Interviewer: The target is a TPR repeat protein from Pasteurellaceae, with this sequence: MKILNRLLMTTFLVIISSTSVYANSPEKQFEQGLAAYNKQDYAKAFELWKPLAEKGYANIQYNLALMYEEGKGVKQDYIEAVKWYEKSAELGDAQSQFSLAIMYYKGLGVKQNYHQSVKWLRKAAEQGHSDAQFNLGVAYYKGHGVRQDDMQAKEYFGQACDNGEQLGCDYYRLLNSGRQ

The starting design is a 93-residue minibinder: MSKLEKFAEKLLEKLAKKALKLLEKEKPKSEEELREILRDFFLANFPDFMAALYNFAKAVGEPPPGSSSNPFQYKEFEKHFEEFMKLIEEALK

Predicted complex (target, then binder):
């Protein structure tokens, strides 16, 4: 009876030790990084997230890219931000596709290129990303990376407006008013 | 004042001159109509204004103005529209 109880306690301790493997799972480590980030412990968030981003988690690659762009937990570095946005965008992450498009539009960490910006804006806009829909509207309104077209601009501004982007509503009304 | 701020001021001065010509043509009948015309004018020119600021910041090695994630946020519009309206008010004094 006492020997069996020690075996059961030993087996229970082995099970408890295996929960430390779960505590280091990618999902748990992501959540720990998010908790650190929300407490503004950016260095800790970066340390926890970097190995997960290297494993190919697109949402975490986006978070890492944003941290490099803003200089949170690491020294600001637009070139590194673009590299991580590219990895995440290629995996279909709409936030990264939008951010990469803006990096090309501004020429931050890459050579400015309106055509590349529009390419990535379309991918994000197709996924319903409202800021991408708005910026694609601007691209058509000004002829940046596409031939200028007020009807296409108005359509994208309307989509952005329907998704809560106030400037989309404002440009939609402007183009309807005929005021120039 | 930084090089970027001086450049922004020059751009807003050019826009204000164009807007004053527009007001001569439109002949607004009230302060409300004047503000609406000026807001629509600034809205129409806002994408080019922001693009010029970002290109200039890159050329002179200064940080770009506003948010890095979306250059056309309503916060950036309001900031520059207030500066534009100050120049208009000075010109109409």
């Amino acid at each position: 009876m006492k020997i069996l109880n020690r075996l059961l306690m030993t087996t229970f301790l082995v099970i408890i030790s295996s929960t430390s493997v779960y505590a280091n799972s990618p999902e748990k480590q992501f959540e720990q990084g998010l908790a650190a980030y929300n407490k503004q412990d950016y260095a800790k968030a970066f340390e926890l997230w970097k190995p997960l981003a290297e494993k190919g988690y697109a949402n975490i690659q986006y978070n890492l890219a944003l941290m490099y762009e803003e200089g949170k937990g690491v020294k600001q570095d637009y070139i590194e931000a673009v590299k991580w946005y590219e990895k995440s965008a290629e995996l279909g992450d709409a936030q990264s596709q939008f951010s990469l498009a803006i990096m090309y539009y501004k020429g931050l960490g890459v050579k400015q290129n309106y055509h590349q910006s529009v390419k990535w804006l379309r991918k994000a806009a197709e996924q319903g990303h409202s800021d991408a829909q708005f910026n694609l509207g601007v691209a058509y309104y000004k002829g940046h990376g596409v031939r200028q077209d007020d009807m296409q601009a108005k359509e994208y501004f309307g989509q952005a407006c329907d998704n809560g982007e106030q400037l989309g509503c404002d440009y939609y009304r402007l183009l309807n008013s005929g005021r120039q | 004042m930084s090089k970027l701020e001086k450049f922004a001021e020059k751009l807003l001065e050019k826009l204000a001159k164009k807007a004053l010509k527009l007001l001569e043509k439109e002949k607004p009948k009230s302060e409300e109509e004047l503000r609406e015309i000026l807001r629509d004018f600034f809205l129409a020119n806002f994408p080019d204004f922001m693009a010029a600021l970002y290109n200039f910041a890159k050329a002179v090695g200064e940080p770009p103005p506003g948010s890095s994630s979306n250059p056309f946020q309503y916060k950036e519009f309001e900031k520059h529209f207030e500066e534009f309206m100050k120049l208009i008010e000075e010109a109409l004094k």

Where do they meet?

Designer: All structures and binding outcomes here are computed, and none is measured. The binder's second helix lies against target Tyr141, Tyr171 and Leu174 and forms salt bridges with target Lys142, Asp170 and Arg179. The following loop reaches target Glu69, Ile102, Lys106, Phe134 and Val138, and the third helix rests on target Gln166 and Leu167. Each variant is compared with the template, the best design so far.

Interviewer: What does P71I do in the loop?

Designer: It is predicted to strengthen binding, and this variant becomes the template. Binder Pro71 sits against target Ile102, while isoleucine reaches target Tyr105. A larger, branched hydrocarbon probably suits that aromatic surface.

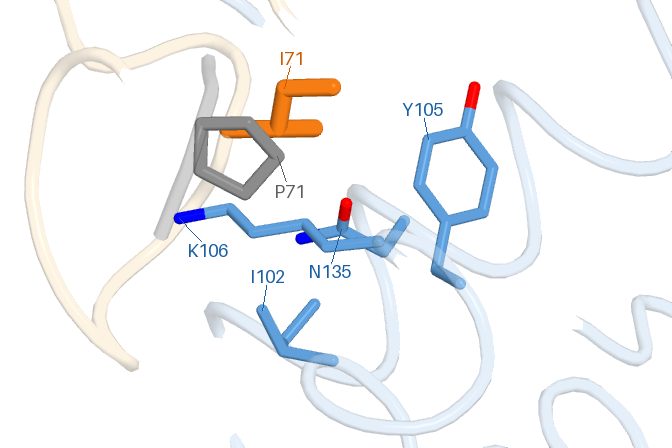
P71I beside target Ile102 and Tyr105, with the old side chain gray, the new one orange and target residues blue. Dashes in these pictures mark polar contacts in a single prediction; a bond that most other predictions lack is treated as absent in the text.

Interviewer: And Y54I+S69H+Y74L?

Designer: Predicted binding is much stronger, so all three are carried forward. In the second helix, Ile54 keeps tyrosine's contact with target Lys106 and adds Tyr105. Loop residue Ser69 only grazes target Phe98 and Ile102, whereas histidine rests on target Leu66 and hydrogen bonds to Glu70. In the third helix, Leu74 retains target Gln166 and Leu167. Binder Lys58 loses a hydrogen bond to the backbone of target Gly107. The added contacts may explain the gain, but this variant cannot divide the credit.

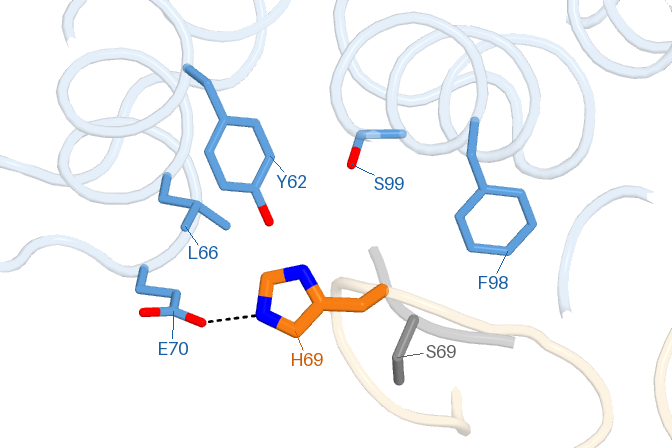
S69H with target Leu66, Glu70 and Phe98.

Interviewer: How about I54V+I71V+Q73N?

Designer: This variant is expected to be a far weaker binder, and the template stays. No reliable bound arrangement emerges. In the template, the two isoleucines together cover target Ile102, Tyr105 and Lys106, while loop residue Gln73 skims target Leu167. Shortening all three side chains may leave too little packing.

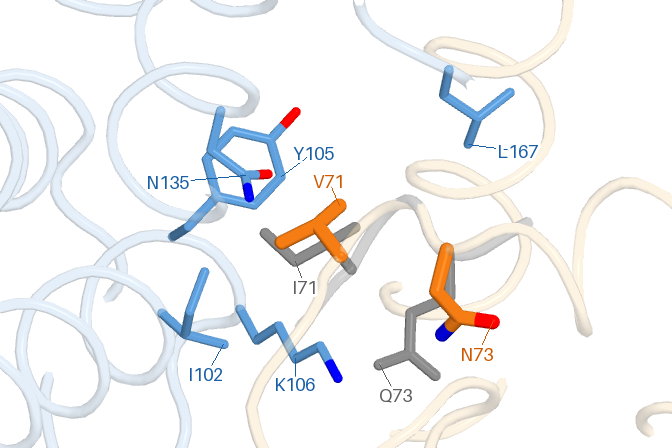
I71V and Q73N with target Ile102, Tyr105 and Leu167.

Interviewer: What comes of M50Y+K58L in the second helix?

Designer: The pair is predicted to be helpful and joins the template. Neither residue at binder position 50 makes a lasting target contact. Lys58 only brushes target Lys106, Gly107 and Gln112, while leucine settles against Gln112. Elsewhere, binder Asn55 gains a hydrogen bond to target Tyr114, and binder Ile71 and the Phe72 backbone engage target Asn135, although binder Leu74 leaves target Gln166. Removing a positive charge near target Lys106 could help, but neither change is isolated.

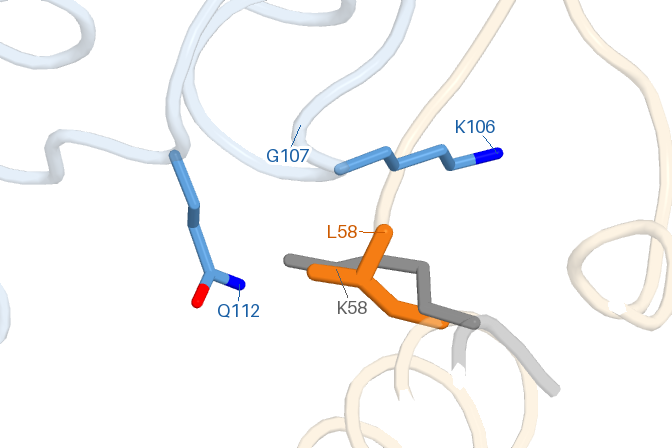
K58L beside target Lys106, Gly107 and Gln112.

Interviewer: And F46Y, in the same helix?

Designer: It is predicted to weaken binding and is dropped. Either ring makes only glancing contact with target Tyr171, so the cost may be indirect. Binder Asn55 and His69 lose their hydrogen bonds to target Tyr114 and Glu70, and binder Phe72 trades target Tyr105 for Leu167 and Tyr171.

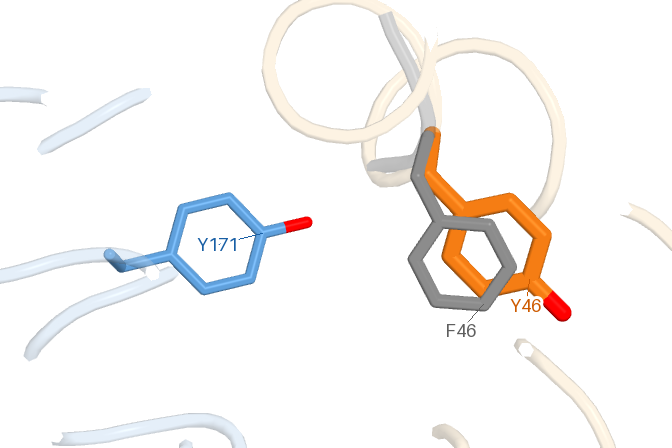
F46Y next to target Tyr171.

Interviewer: What happens with L58F?

Designer: Predicted binding is weaker, so leucine stays. Binder Leu58 rests against target Gln112, whereas phenylalanine finds no consistent partner. The rigid ring presumably fits this spot less well.

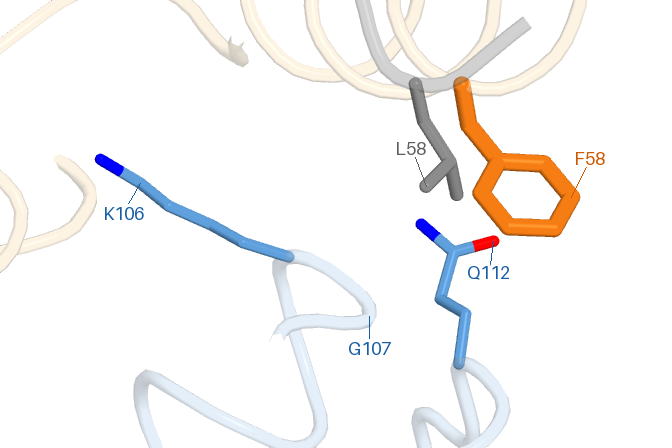
L58F with target Lys106, Gly107 and Gln112.

Interviewer: How does N70I+L74I fare?

Designer: It is predicted to be very harmful and is set aside. Loop residue Asn70 hydrogen bonds to target Asp131 and Asn135. Isoleucine cannot make those bonds, though it keeps the contact with target Phe98 and the backbone bond to Lys106. Binder residue 74 shifts from target Leu167 to Gln166, and binder Ala44 loses its backbone bond to target Lys142. A hydrocarbon facing polar groups may be costly, as may poorer packing at 74.

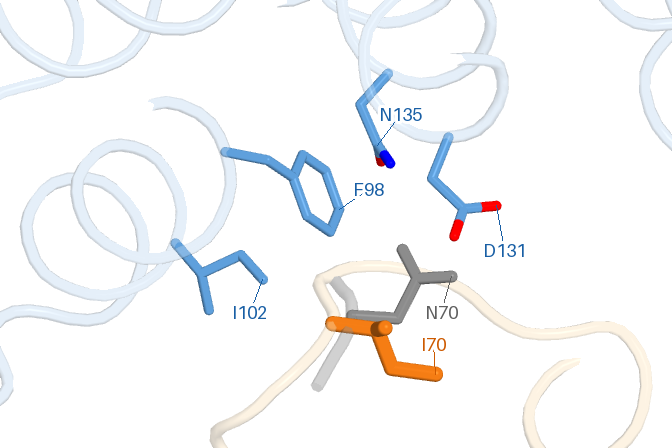
N70I among target Phe98, Asp131 and Asn135.

Interviewer: And L74Y by itself?

Designer: Restoring tyrosine is predicted to weaken binding, so Leu74 remains. Tyrosine touches target Gln166 as well as Leu167, but binder Asn55 and His69 lose their hydrogen bonds to target Tyr114 and Glu70, and binder Phe72 leaves target Tyr105. The larger ring may gain local contact by unsettling the wider fit.

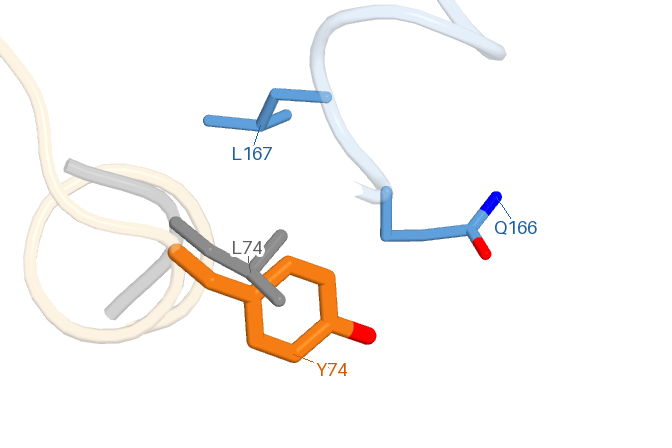
L74Y beside target Gln166 and Leu167.

Interviewer: What about L43V+F46M+N70D?

Designer: Predicted binding is far weaker, with no dependable placement on the target, and the template stands. In its second helix, Leu43 lies against target Asp170 and Tyr171, and Phe46 grazes that tyrosine. Valine shortens the reach at 43, while aspartate at 70 would put a negative charge near target Asp131. Either could contribute.

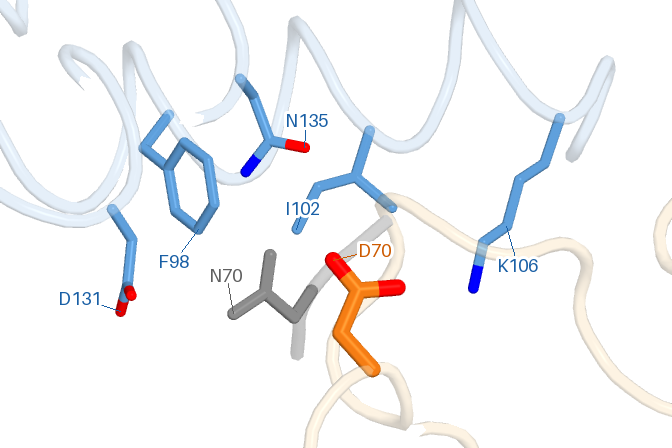
N70D overlaid on the template's pose, with target Phe98, Asp131 and Asn135.

Interviewer: What does R39N+F46L+I54M give?

Designer: It is expected to be a much weaker binder and is not kept. The complex is too uncertain to show new contacts. Binder Arg39, though close to the like-charged target Arg173, forms a salt bridge with Asp170 that asparagine cannot replace. Methionine may also disturb the packing of binder position 54 on target Tyr105 and Lys106. The part played by F46L is unclear.

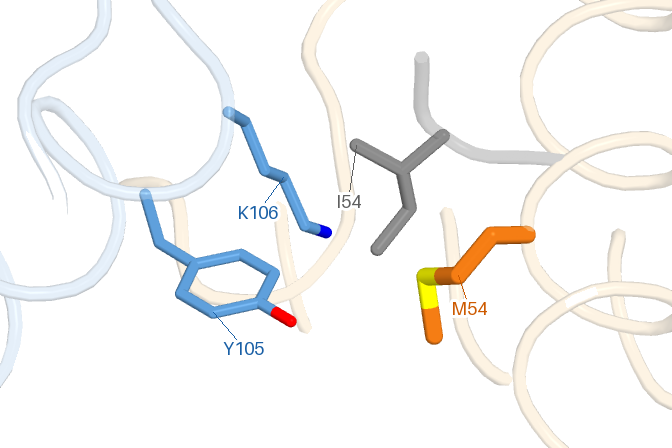
I54M overlaid on the template's pose, with target Tyr105 and Lys106.

Interviewer: And E36Q in the second helix?

Designer: It is predicted to be harmless but brings no gain, so the template keeps Glu36. That residue forms a salt bridge with target Arg179 in the starting design but hardly reaches it in the template. Glutamine merely brushes target Arg173, and the charge seems to matter little here.

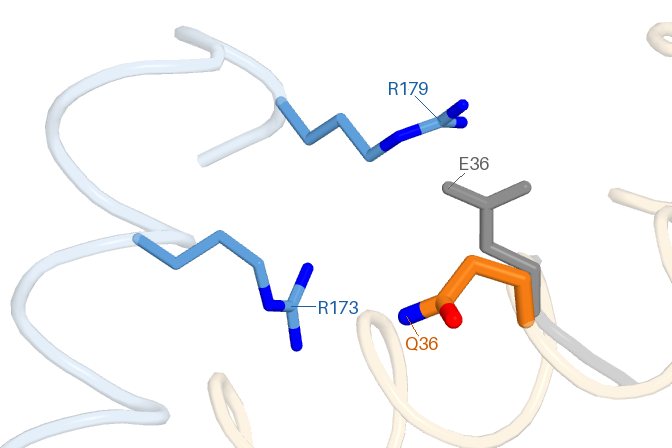
E36Q with target Arg173 and Arg179.

Interviewer: How does L43V+N70W turn out?

Designer: The pair is predicted to weaken binding greatly and is discarded. No credible binding arrangement appears. Tryptophan may be too bulky where binder Asn70 meets target Phe98, Asp131 and Asn135, but valine may also cost packing against target Asp170 and Tyr171.

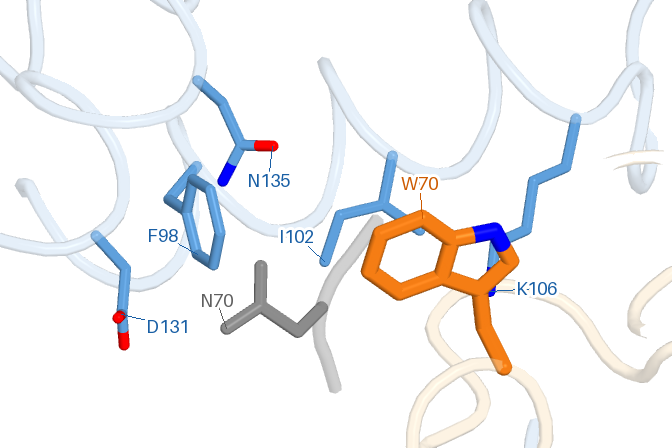
N70W overlaid on the template's pose, with target Phe98, Asp131 and Asn135.

Interviewer: What about P47I+A51I+I71V?

Designer: This set is predicted to be harmful, so the template holds. In the second helix, Ile47 keeps proline's contacts with target Val138, Tyr141, Lys142 and Tyr171, and Ile51 presses on target His144, which alanine only skims. Binder Val71 trades target Asn135 for Lys106. Despite some added packing elsewhere, binder Ala44 loses its backbone bond to target Lys142, binder Asp48 its packing there, and binder Ile54 its contact with target Tyr105. Extra bulk may displace the helix, or the shorter Val71 may be responsible.

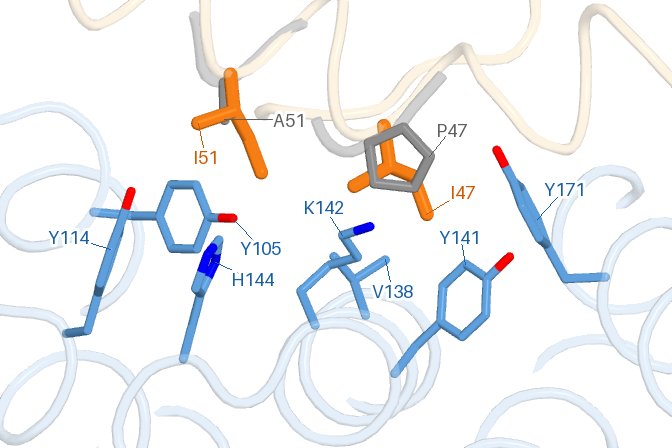
P47I and A51I with target Tyr141, Lys142, His144 and Tyr171.

Interviewer: And L34M+P47I+N70S?

Designer: Predicted binding is about the same, and the template is unchanged. Position 34, in the second helix, has no regular target partner either way. Binder Ile47 lacks proline's contact with target Tyr141. Binder Ser70 keeps the backbone bond to target Lys106 but gives up Phe98, Asp131 and Asn135. The contacts do not explain why this costs so little. Unless the other changes compensate, asparagine's side-chain bonds are dispensable, and the earlier replacements at 70 may instead bring unsuitable bulk, charge or hydrophobicity.

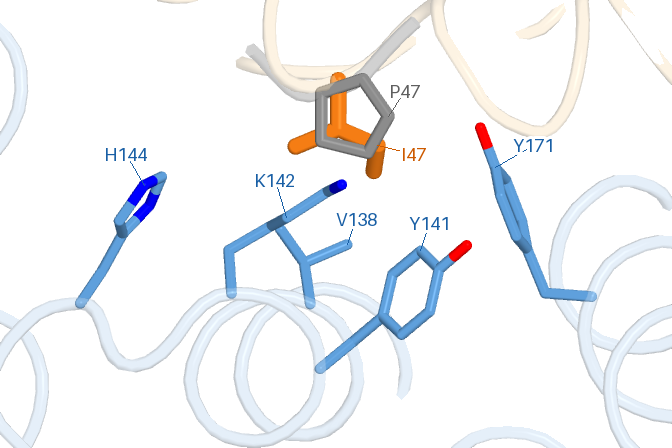
P47I among target Val138, Tyr141, Lys142 and Tyr171.

Interviewer: What does R39D+D40E do?

Designer: It is predicted to weaken binding sharply and is left behind. The binder has no well-defined placement. In the template, these second-helix neighbours form salt bridges, Arg39 with target Asp170 and Asp40 with target Arg179. Aspartate at 39 probably turns attraction into repulsion, while glutamate at 40 keeps the charge but alters its reach.

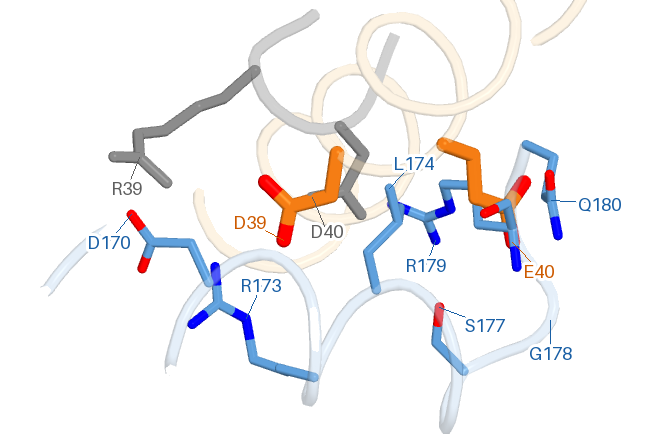
R39D and D40E overlaid on the template's pose, with target Asp170, Arg173, Leu174 and Arg179.

Interviewer: How about S68V+I71W+F72A in the loop?

Designer: This variant is expected to be a far weaker binder, with no trustworthy bound structure, so the template stays. Valine lacks the hydroxyl of binder Ser68, which hydrogen bonds to target Glu69. Tryptophan may crowd target Ile102, Tyr105 and Asn135, and alanine removes the ring lying against target Tyr105 and Val138. Their effects cannot be separated.

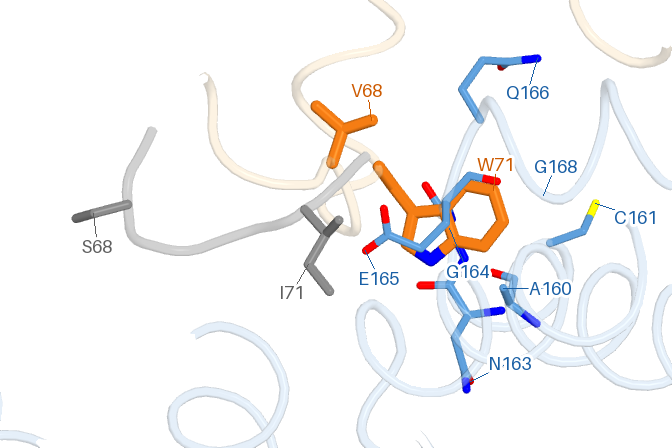
S68V and I71W overlaid on the template's pose, with target Cys161, Asn163, Glu165 and Gln166.

Interviewer: And E9K+H69S+N70S?

Designer: Predicted binding is weaker, and the changes are not adopted. Position 9, in the first helix, has no persistent target contact before or after. Binder Ser69 gives up histidine's contacts with target Leu66 and Glu70, binder Ser70 again keeps only its backbone bond, and binder Ile71 leaves target Asn135. Since N70S is tolerated in another combination, H69S is the likeliest cause, though it is not isolated.

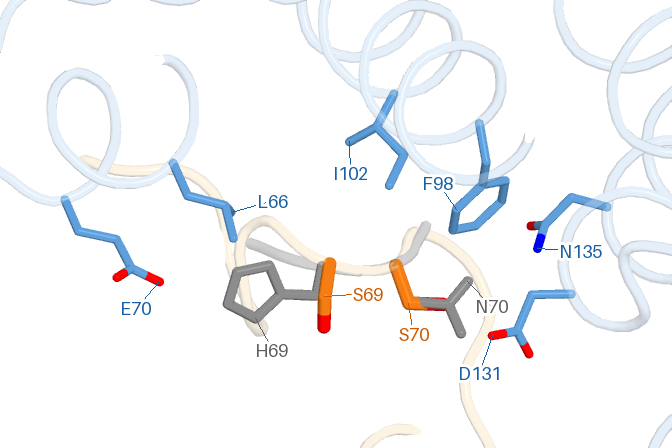
H69S and N70S with target Leu66, Glu70, Asp131 and Asn135.

Interviewer: Which design comes out best overall?

Designer: The one carrying M50Y+Y54I+K58L+S69H+P71I+Y74L. It is expected to be a much stronger binder than the start, and its interface is predicted with confidence.

Its sequence is: MSKLEKFAEKLLEKLAKKALKLLEKEKPKSEEELREILRDFFLANFPDFYAALINFALAVGEPPPGSSHNIFQLKEFEKHFEEFMKLIEEALK

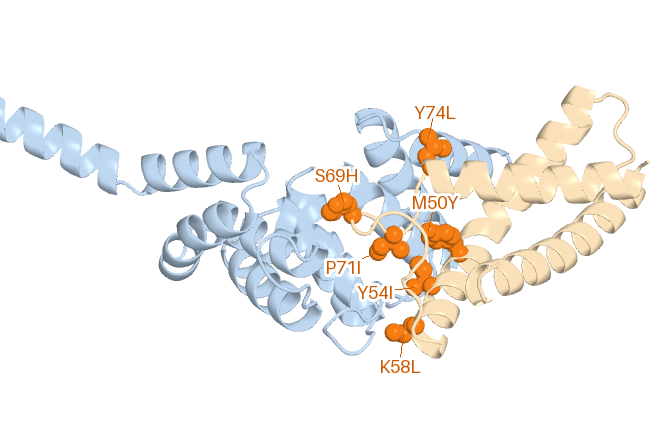
The whole final complex, with the target pale blue, the binder pale orange and side chains that differ from the start as orange spheres.

Interviewer: What does this target want from a binder?

Designer: The predictions favor medium-sized aliphatic side chains at several packing sites: binder Ile54 and Ile71 around target Tyr105, binder Leu58 on target Gln112, and binder Leu74, alongside Phe77, on target Leu167. Binder Leu43 and Pro47 cover target Tyr171, though isoleucine seems tolerable at 47. Complementary charges line that stretch, with binder Arg39, Asp40 and Asp48 facing target Asp170, Arg179 and Lys142, respectively.

In the loop, they favor polar residues followed by hydrophobic ones. Binder Ser68 and His69 hydrogen bond to target Glu69 and Glu70, binder position 70 takes a small, neutral, polar side chain, and binder Phe72 lies on target Tyr105 and Val138.

They disfavor tyrosine at binder positions 46 and 74 and phenylalanine at 58. Less certainly, because the evidence comes from combined changes, they argue against removing the positive charge at 39, shortening the side chains at 43, 54, 69, 71 or 72, and placing a bulky, hydrophobic or acidic residue at 70.